Substitutions in a minibinder against a Gallibacterium adenine methyltransferase

Target, an adenine methyltransferase from Gallibacterium: MIDNLKEKDYWATPKEVVENIQRLTGLNFNLDACANKQNTKCEEFITEEQNTLITDWGKYKQVFMNPSYCNPLPFIIKAVNECYRNHNQVAILLNIDTSTRWFKVCEVFASQIYFITSGRISFLDYRTKEKVKGNNKPQMIAVFYPPCSKKYSNKVQTYFIDINNLQ

Starting design, an 88-residue minibinder: PTLDQVLEILDKGVEVAQLYSLEENRELFPEDKEFSSVEEIIEYLDKAIEKRAKELGESPENRKPYTQEDLAQVFTPIFDHLIKEMRK

Backbone model:
């Protein structure tokens, strides 16, 4: 069977999912940290060519990020660093894989994690605007706050959210 | 940096956050602290851990529960450097 990793480059988070993430978290996203003109969820966005890892996101942003899943660790570290240096608030959409080293970073540094249950997100192919078949991974949303935020938590709080309440 | 080096830094940084008070960590990791390499970060953390062990022994009672402010203090300059390394 052909691995569809190149096809995942065209996967976009549905608008309704992002809207429901905003409702769950209380965030109002104004930056999409990993996007392009075709798939961005925010007017302001950072492209692959610009490279979010080396770009200053600006201060006091509320950031949505759906990074590459093959190596999410650098993106998670960037998000934490942006919270500390720029007072940004960041929600990251990630696969669930609790045995990974990058999950440990979420465990230590995130304020909340929402585990999506009862199904998987149906992503869109932004070229065709049709639902993608073949998402075989469940997702979670990890949320990071600067230490001064009232939503900041000293110990990660975990939640479960039924997919039917998200999509 | 290798994935193993990053995880080593995470583990040792958490340990330093547990071994030193917030005020002491502000002295060890001032806002303008810079590192030149991953190897320097590891050595710096190792020296801090070893120094505290010589001062107080290795008793579990020497480790406090850390706060996210402790983590922010310790990890901000470390993460500044790791991001630079990872973009290469």
């Amino acid at each position: 069977m052909i691995d569809n990793l190149k096809e995942k480059d065209y996967w976009a988070t549905p608008k309704e999912v992002v809207e429901n993430i905003q409702r769950l978290t209380g965030l109002n996203f104004n930056l999409d940290a990993c996007a392009n003109k075709q798939n961005t969820k925010c007017e302001e966005f950072i492209t692959e060519e610009q490279n979010t890892l080396i770009t200053d996101w600006g201060k006091y942003k509320q950031v949505f990020m759906n990074p590459s899943y093959c190596n999410p660790l650098p993106f998670i570290i960037k998000a934490v660093n942006e919270c500390y240096r720029n007072h940004n608030q960041v929600a990251i959409l990630l696969n669930i894989d609790t045995s990974t080293r990058w999950f440990k970073v979420c465990e230590v540094f995130a304020s909340q994690i929402y585990f999506i249950t009862s199904g998987r997100i149906s992503f869109l192919d932004y070229r065709t605007k049709e639902k993608v078949k073949g998402n075989n991974k469940p997702q979670m949303i990890a949320v990071f706050y600067p230490p001064c935020s009232k939503k900041y938590s000293n110990k990660v709080q975990t939640y479960f959210i039924d997919i039917n309440n998200l999509q | 940096p290798t994935l193993d080096q990053v995880l080593e830094i995470l583990d040792k940084g958490v340990e330093v956050a547990q071994l030193y008070s917030l005020e002491e960590n502000r002295e060890l990791f001032p806002e303008d602290k810079e590192f030149s390499s991953v190897e320097e970060i590891i050595e710096y953390l190792d020296k801090a851990i070893e120094k505290r062990a010589k001062e107080l022994g290795e008793s579990p009672e020497n480790r406090k529960p850390y706060t996210q402010e402790d983590l922010a203090q310790v990890f901000t300059p470390i993460f500044d450097h790791l991001i630079k390394e990872m973009r290469k």

The site was mostly helical. It combined a hydrophobic patch, including the target's Ile77, Val80 and Phe109, with polar residues such as Asn81, Arg85 and Arg101. The binder met it mainly through helices 1 and 4. All structures and outcomes here were computed, and nothing said about binding was tested by experiment. Each round began from the incumbent, the best design so far, and was judged against it.

1. A72Y put a large aromatic ring on helix 4, where the binder's Ala72 had rested against the target's Tyr84. Predicted affinity decreased, and the starting design stayed. The variant could not be placed reliably on the target, perhaps because tyrosine needed more room than this spot offered.

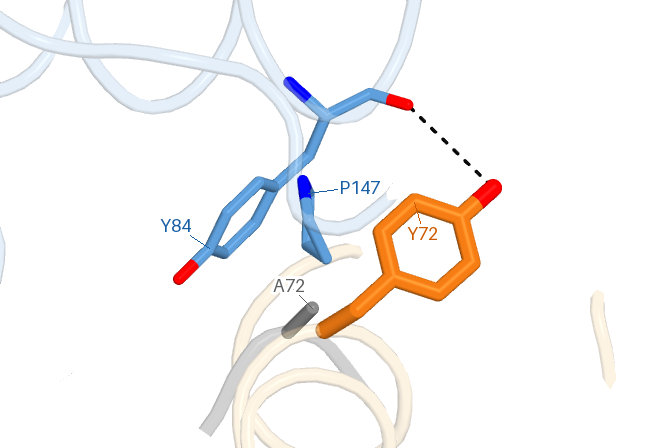
A72Y beside the target's Tyr84 and Pro147, with the old side chain in gray, the new one in orange and target residues in blue. In every panel, a dashed line is a polar contact in that particular model; the discussion ignores those that don't recur across predictions.

2. L10V and A72I were made together. Leu10 on helix 1 had touched the target's Phe109, and Ala72 the target's Tyr84. The result was a predicted loss, and neither was kept. No dependable binding arrangement emerged. Crowding at position 72 would fit round 1, but this pair could not separate the two effects.

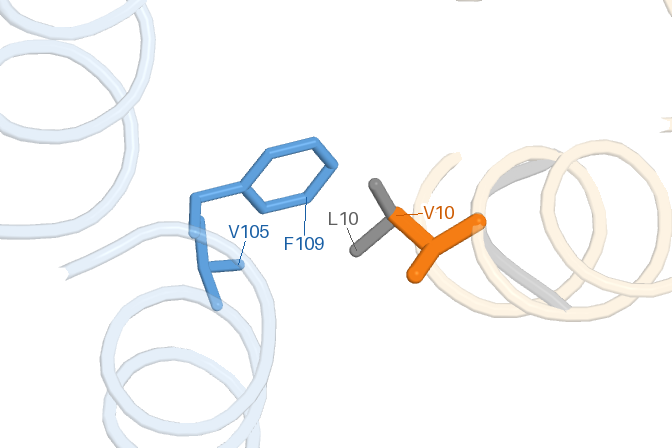
L10V laid onto the earlier design's pose, near the target's Val105 and Phe109.

3. Q68V and T76N both altered helix 4. The binder's Gln68 had hydrogen-bonded to the backbone of the target's Val108, bonded through its own backbone to Tyr152, and lain against Tyr152 and Asn154. Thr76 had touched the target's Arg85. The predicted effect was negative, and the pair was dropped. The new contacts were uncertain. Valine cannot make a side-chain hydrogen bond, though either substitution could have been responsible.

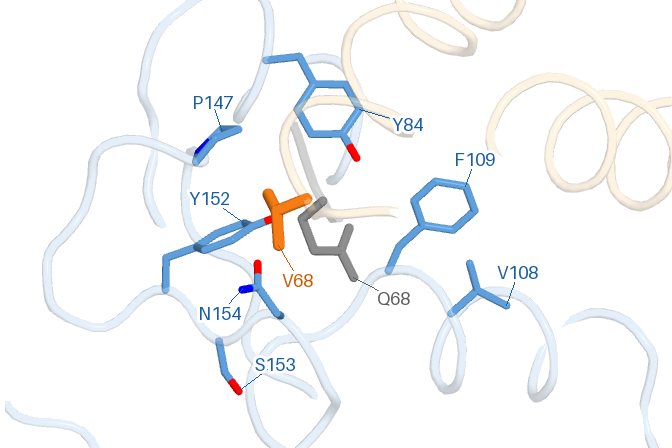
Q68V overlaid on the earlier design's pose, among target residues including Val108, Tyr152 and Asn154.

4. Q68K replaced the same glutamine, with its links to the target's Val108, Tyr152 and Asn154. It brought a large predicted gain and became the incumbent. Lys68 hydrogen-bonded to the backbone of the target's Pro147, lay along Pro147 and Tyr152, and bonded through its own backbone to Asn154. Lysine probably suited this loop because its long carbon chain could cover the rings while its amino group reached a backbone carbonyl.

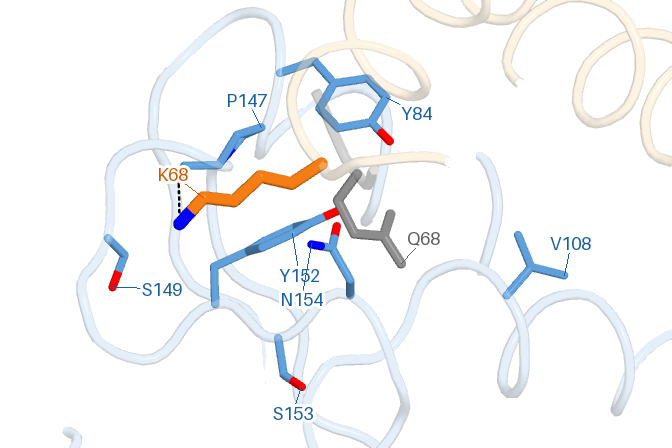
Q68K with nearby target residues, including Val108, Pro147, Tyr152 and Asn154.

5. T76R exchanged the threonine beside the target's Arg85 for arginine. Predicted affinity decreased sharply, so Thr76 remained. The model gave no trustworthy placement, but a long, positive side chain next to a target arginine could plausibly have caused both repulsion and crowding.

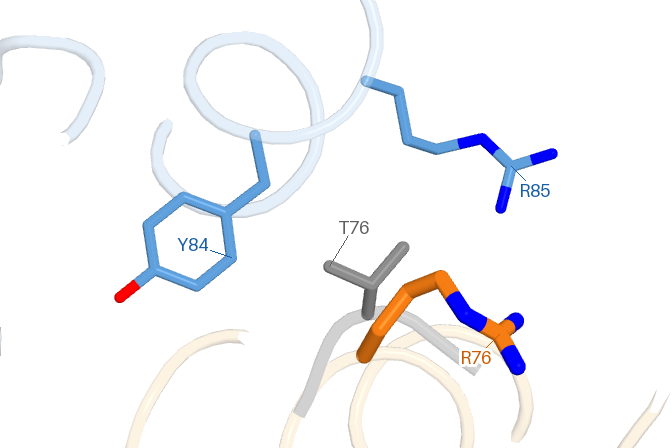
T76R next to the target's Tyr84 and Arg85.

6. A72D introduced a carboxylate where alanine had met the target's Tyr84. A large predicted loss followed, and Ala72 was retained. The variant's contacts could not be read with confidence. Aspartate may have paid a price for shedding water in a tight, nonpolar space. Like tyrosine and isoleucine, it was also larger than alanine.

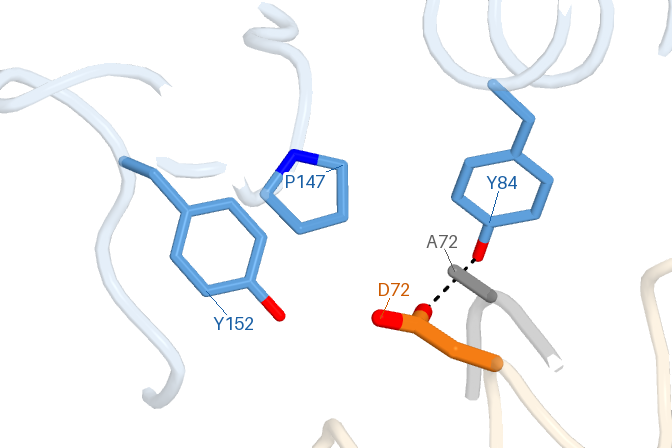
A72D with the target's Tyr84, Pro147 and Tyr152.

7. K68R was combined with D80L. Lys68 had engaged the target's Pro147, Tyr152 and Asn154, while Asp80 on helix 4 had formed a hydrogen bond to the target's Asn81 and a salt bridge with Arg85. The predicted effect was strongly negative, and the incumbent stood. No convincing complex was obtained. Leucine could replace neither of aspartate's polar bonds, which offered a likely explanation, although arginine at position 68 may also have contributed.

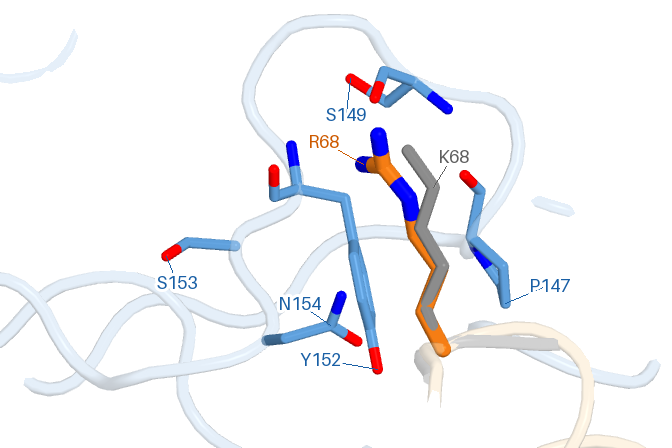
K68R superimposed on the earlier design's pose, near target residues including Pro147, Tyr152 and Asn154.

8. L10V, now on its own, shortened a leucine that touched the target's Val105 and Phe109. Predicted affinity increased, making this the incumbent. Val10 sat against the target's Val108 and Phe109. Elsewhere, the binder's Asp11 gained a salt bridge with the target's Lys104, and Thr76 reached the target's Tyr84. The smaller side chain may have let the helices settle more comfortably. This cast suspicion on A72I in round 2, although that design had also lacked Lys68.

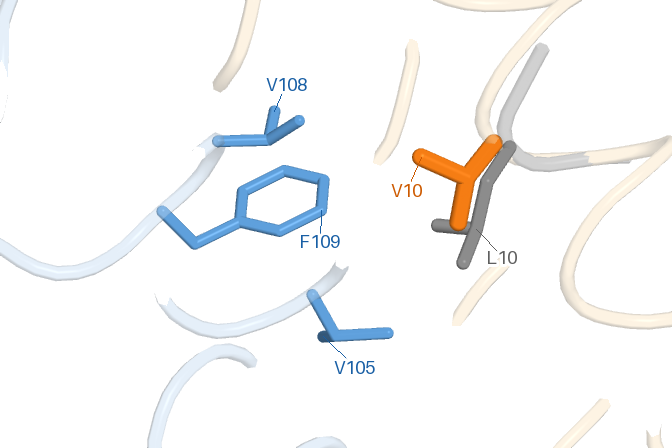
L10V facing the target's Val105, Val108 and Phe109.

9. V10I added a carbon to the valine lying against the target's Val108 and Phe109. The predicted effect was roughly neutral, and Val10 stayed. Ile10 touched the target's Val105 instead, and the binder's Asp11 lost its salt bridge. Isoleucine and valine both branch close to the backbone, a shape that may have fitted here better than leucine's.

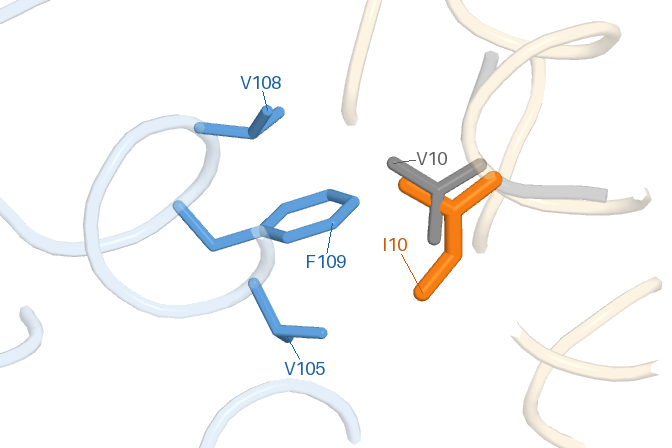
V10I beside the target's Val105, Val108 and Phe109.

10. L3W enlarged a residue near the start of helix 1, where leucine had leaned on the target's Arg101. Predicted affinity was essentially unchanged, so the substitution was not adopted. Trp3 spread across the target's Asn71, Leu73, Arg101 and Trp102, while the salt bridge from the binder's Asp11 disappeared. Broader contact did not in itself make a better design.

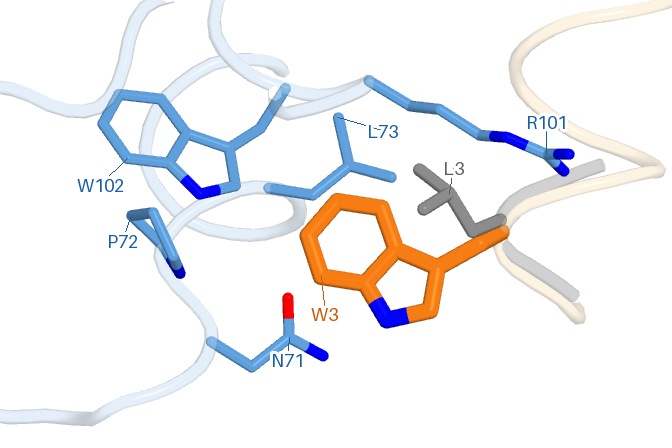
L3W among the target's Asn71, Pro72, Leu73, Arg101 and Trp102.

11. D11L and D80L replaced two binder aspartates with leucine. Asp11 had paired with the target's Lys104, and Asp80 with the target's Asn81 and Arg85. The outcome was a large predicted loss, and both aspartates were kept. The binder's position became uncertain. Because the Asp11 bridge had vanished at little cost in rounds 9 and 10, D80L was the likelier cause, though it was never tested alone.

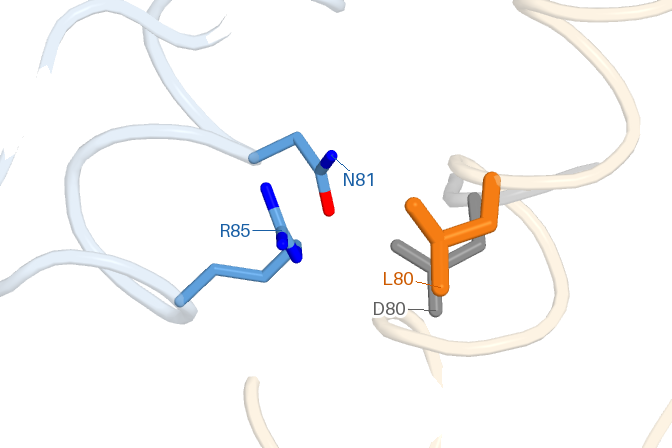
D80L opposite the target's Asn81 and Arg85.

12. F79G removed a helix 4 ring that had nestled among the target's Ile77, Val80, Asn81 and Phe109. Predicted affinity decreased steeply, and Phe79 stayed. Gly79 only grazed Asn81, and the binder's Asp11 and Thr76 lost touch with the target's Lys104 and Tyr84, respectively. The substitution probably left a cavity over the hydrophobic patch, and flexible glycine may also have loosened the helix.

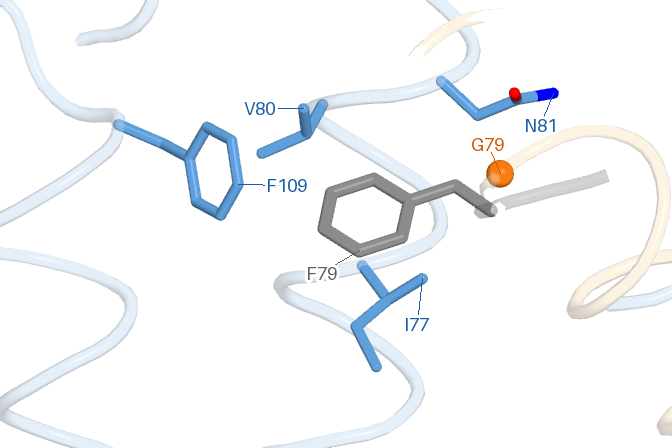
F79G with the target's Ile77, Val80, Asn81 and Phe109.

13. L3D and R87A changed opposite ends of the binder chain. Leu3 had contacted the target's Arg101, and Arg87 the target's Ile54. The predicted effect was positive, and both entered the incumbent. Asp3 hydrogen-bonded to the target's Asn71 and touched Leu73 and Arg101, while Ala87 met the target's Leu53. The binder's Asp11 again lost its salt bridge. A negative charge near Arg101 may have helped, as may a compact residue near Leu53, but neither substitution could be credited separately.

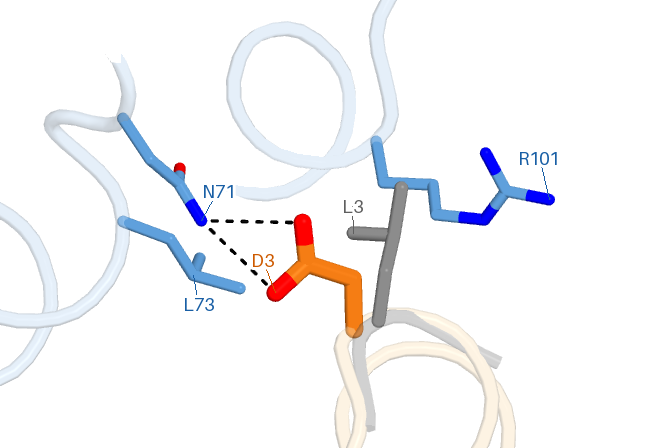
L3D near the target's Asn71, Leu73 and Arg101.

14. F75L replaced a helix 4 phenylalanine that had lain against the target's Phe109. This gave a predicted loss and was set aside. Leu75 still touched Phe109, but the binder's Asp3, Val10 and Thr76 parted from the target's Leu73, Phe109 and Tyr84, respectively. New contacts from the binder's Glu31 and Lys68 evidently did not compensate. The aromatic ring may have helped hold both helices in position.

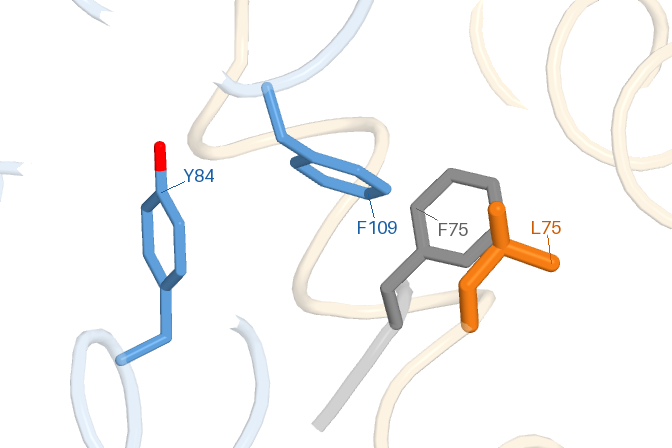
F75L alongside the target's Tyr84 and Phe109.

15. L7M placed a longer, flexible side chain on helix 1, where leucine had touched the target's Lys104. Predicted affinity hardly moved, and Leu7 was retained. Met7 reached the target's Arg101 and Val105 as well as Lys104. The contacts did not explain why this brought no benefit.

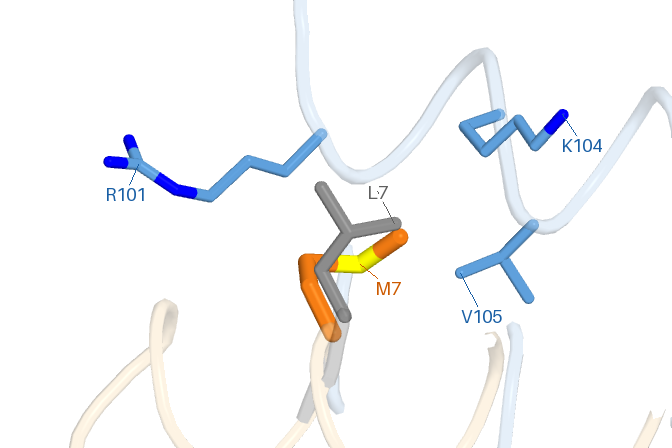
L7M with the target's Arg101, Lys104 and Val105.

The best design was the incumbent from round 13. It carried L3D, L10V, Q68K and R87A, had a confidently modelled interface, and showed a large predicted gain over the start.

Final design: PTDDQVLEIVDKGVEVAQLYSLEENRELFPEDKEFSSVEEIIEYLDKAIEKRAKELGESPENRKPYTKEDLAQVFTPIFDHLIKEMAK

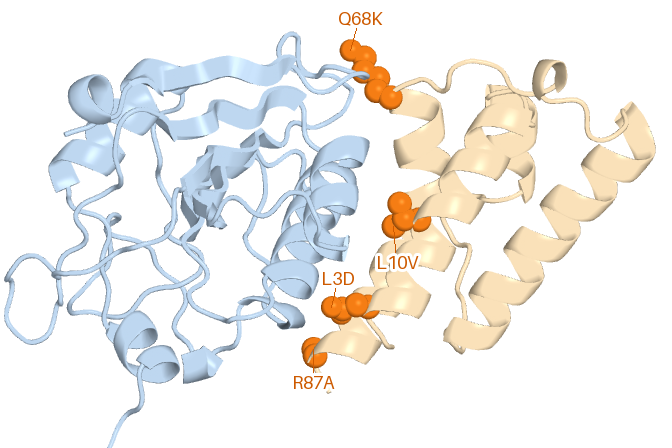
The final complex, with the target in pale blue, the binder in pale orange and side chains that differ from the start as orange spheres.

Overall, the predictions favored a hydrophobic face on helix 4, with aromatic Phe75 and Phe79 against the target's Phe109 and the surrounding patch. The binder's Ile83 and Met86 extended that face but were never varied. Along the same helix, the predictions favored lysine at 68 to reach the target's Pro147 loop, small alanine at 72, compact and uncharged threonine at 76, and probably aspartate at 80 for the target's Asn81 and Arg85. On helix 1, valine or isoleucine suited position 10. Asp3 was favored in combination with Ala87 at the far end of the chain.

The changes to avoid, by these predictions, were bulk or negative charge at 72, arginine at 76, removal of either aromatic ring, and probably leucine at 80. Larger or longer hydrophobic side chains at 3 and 7 widened the contact without a predicted gain.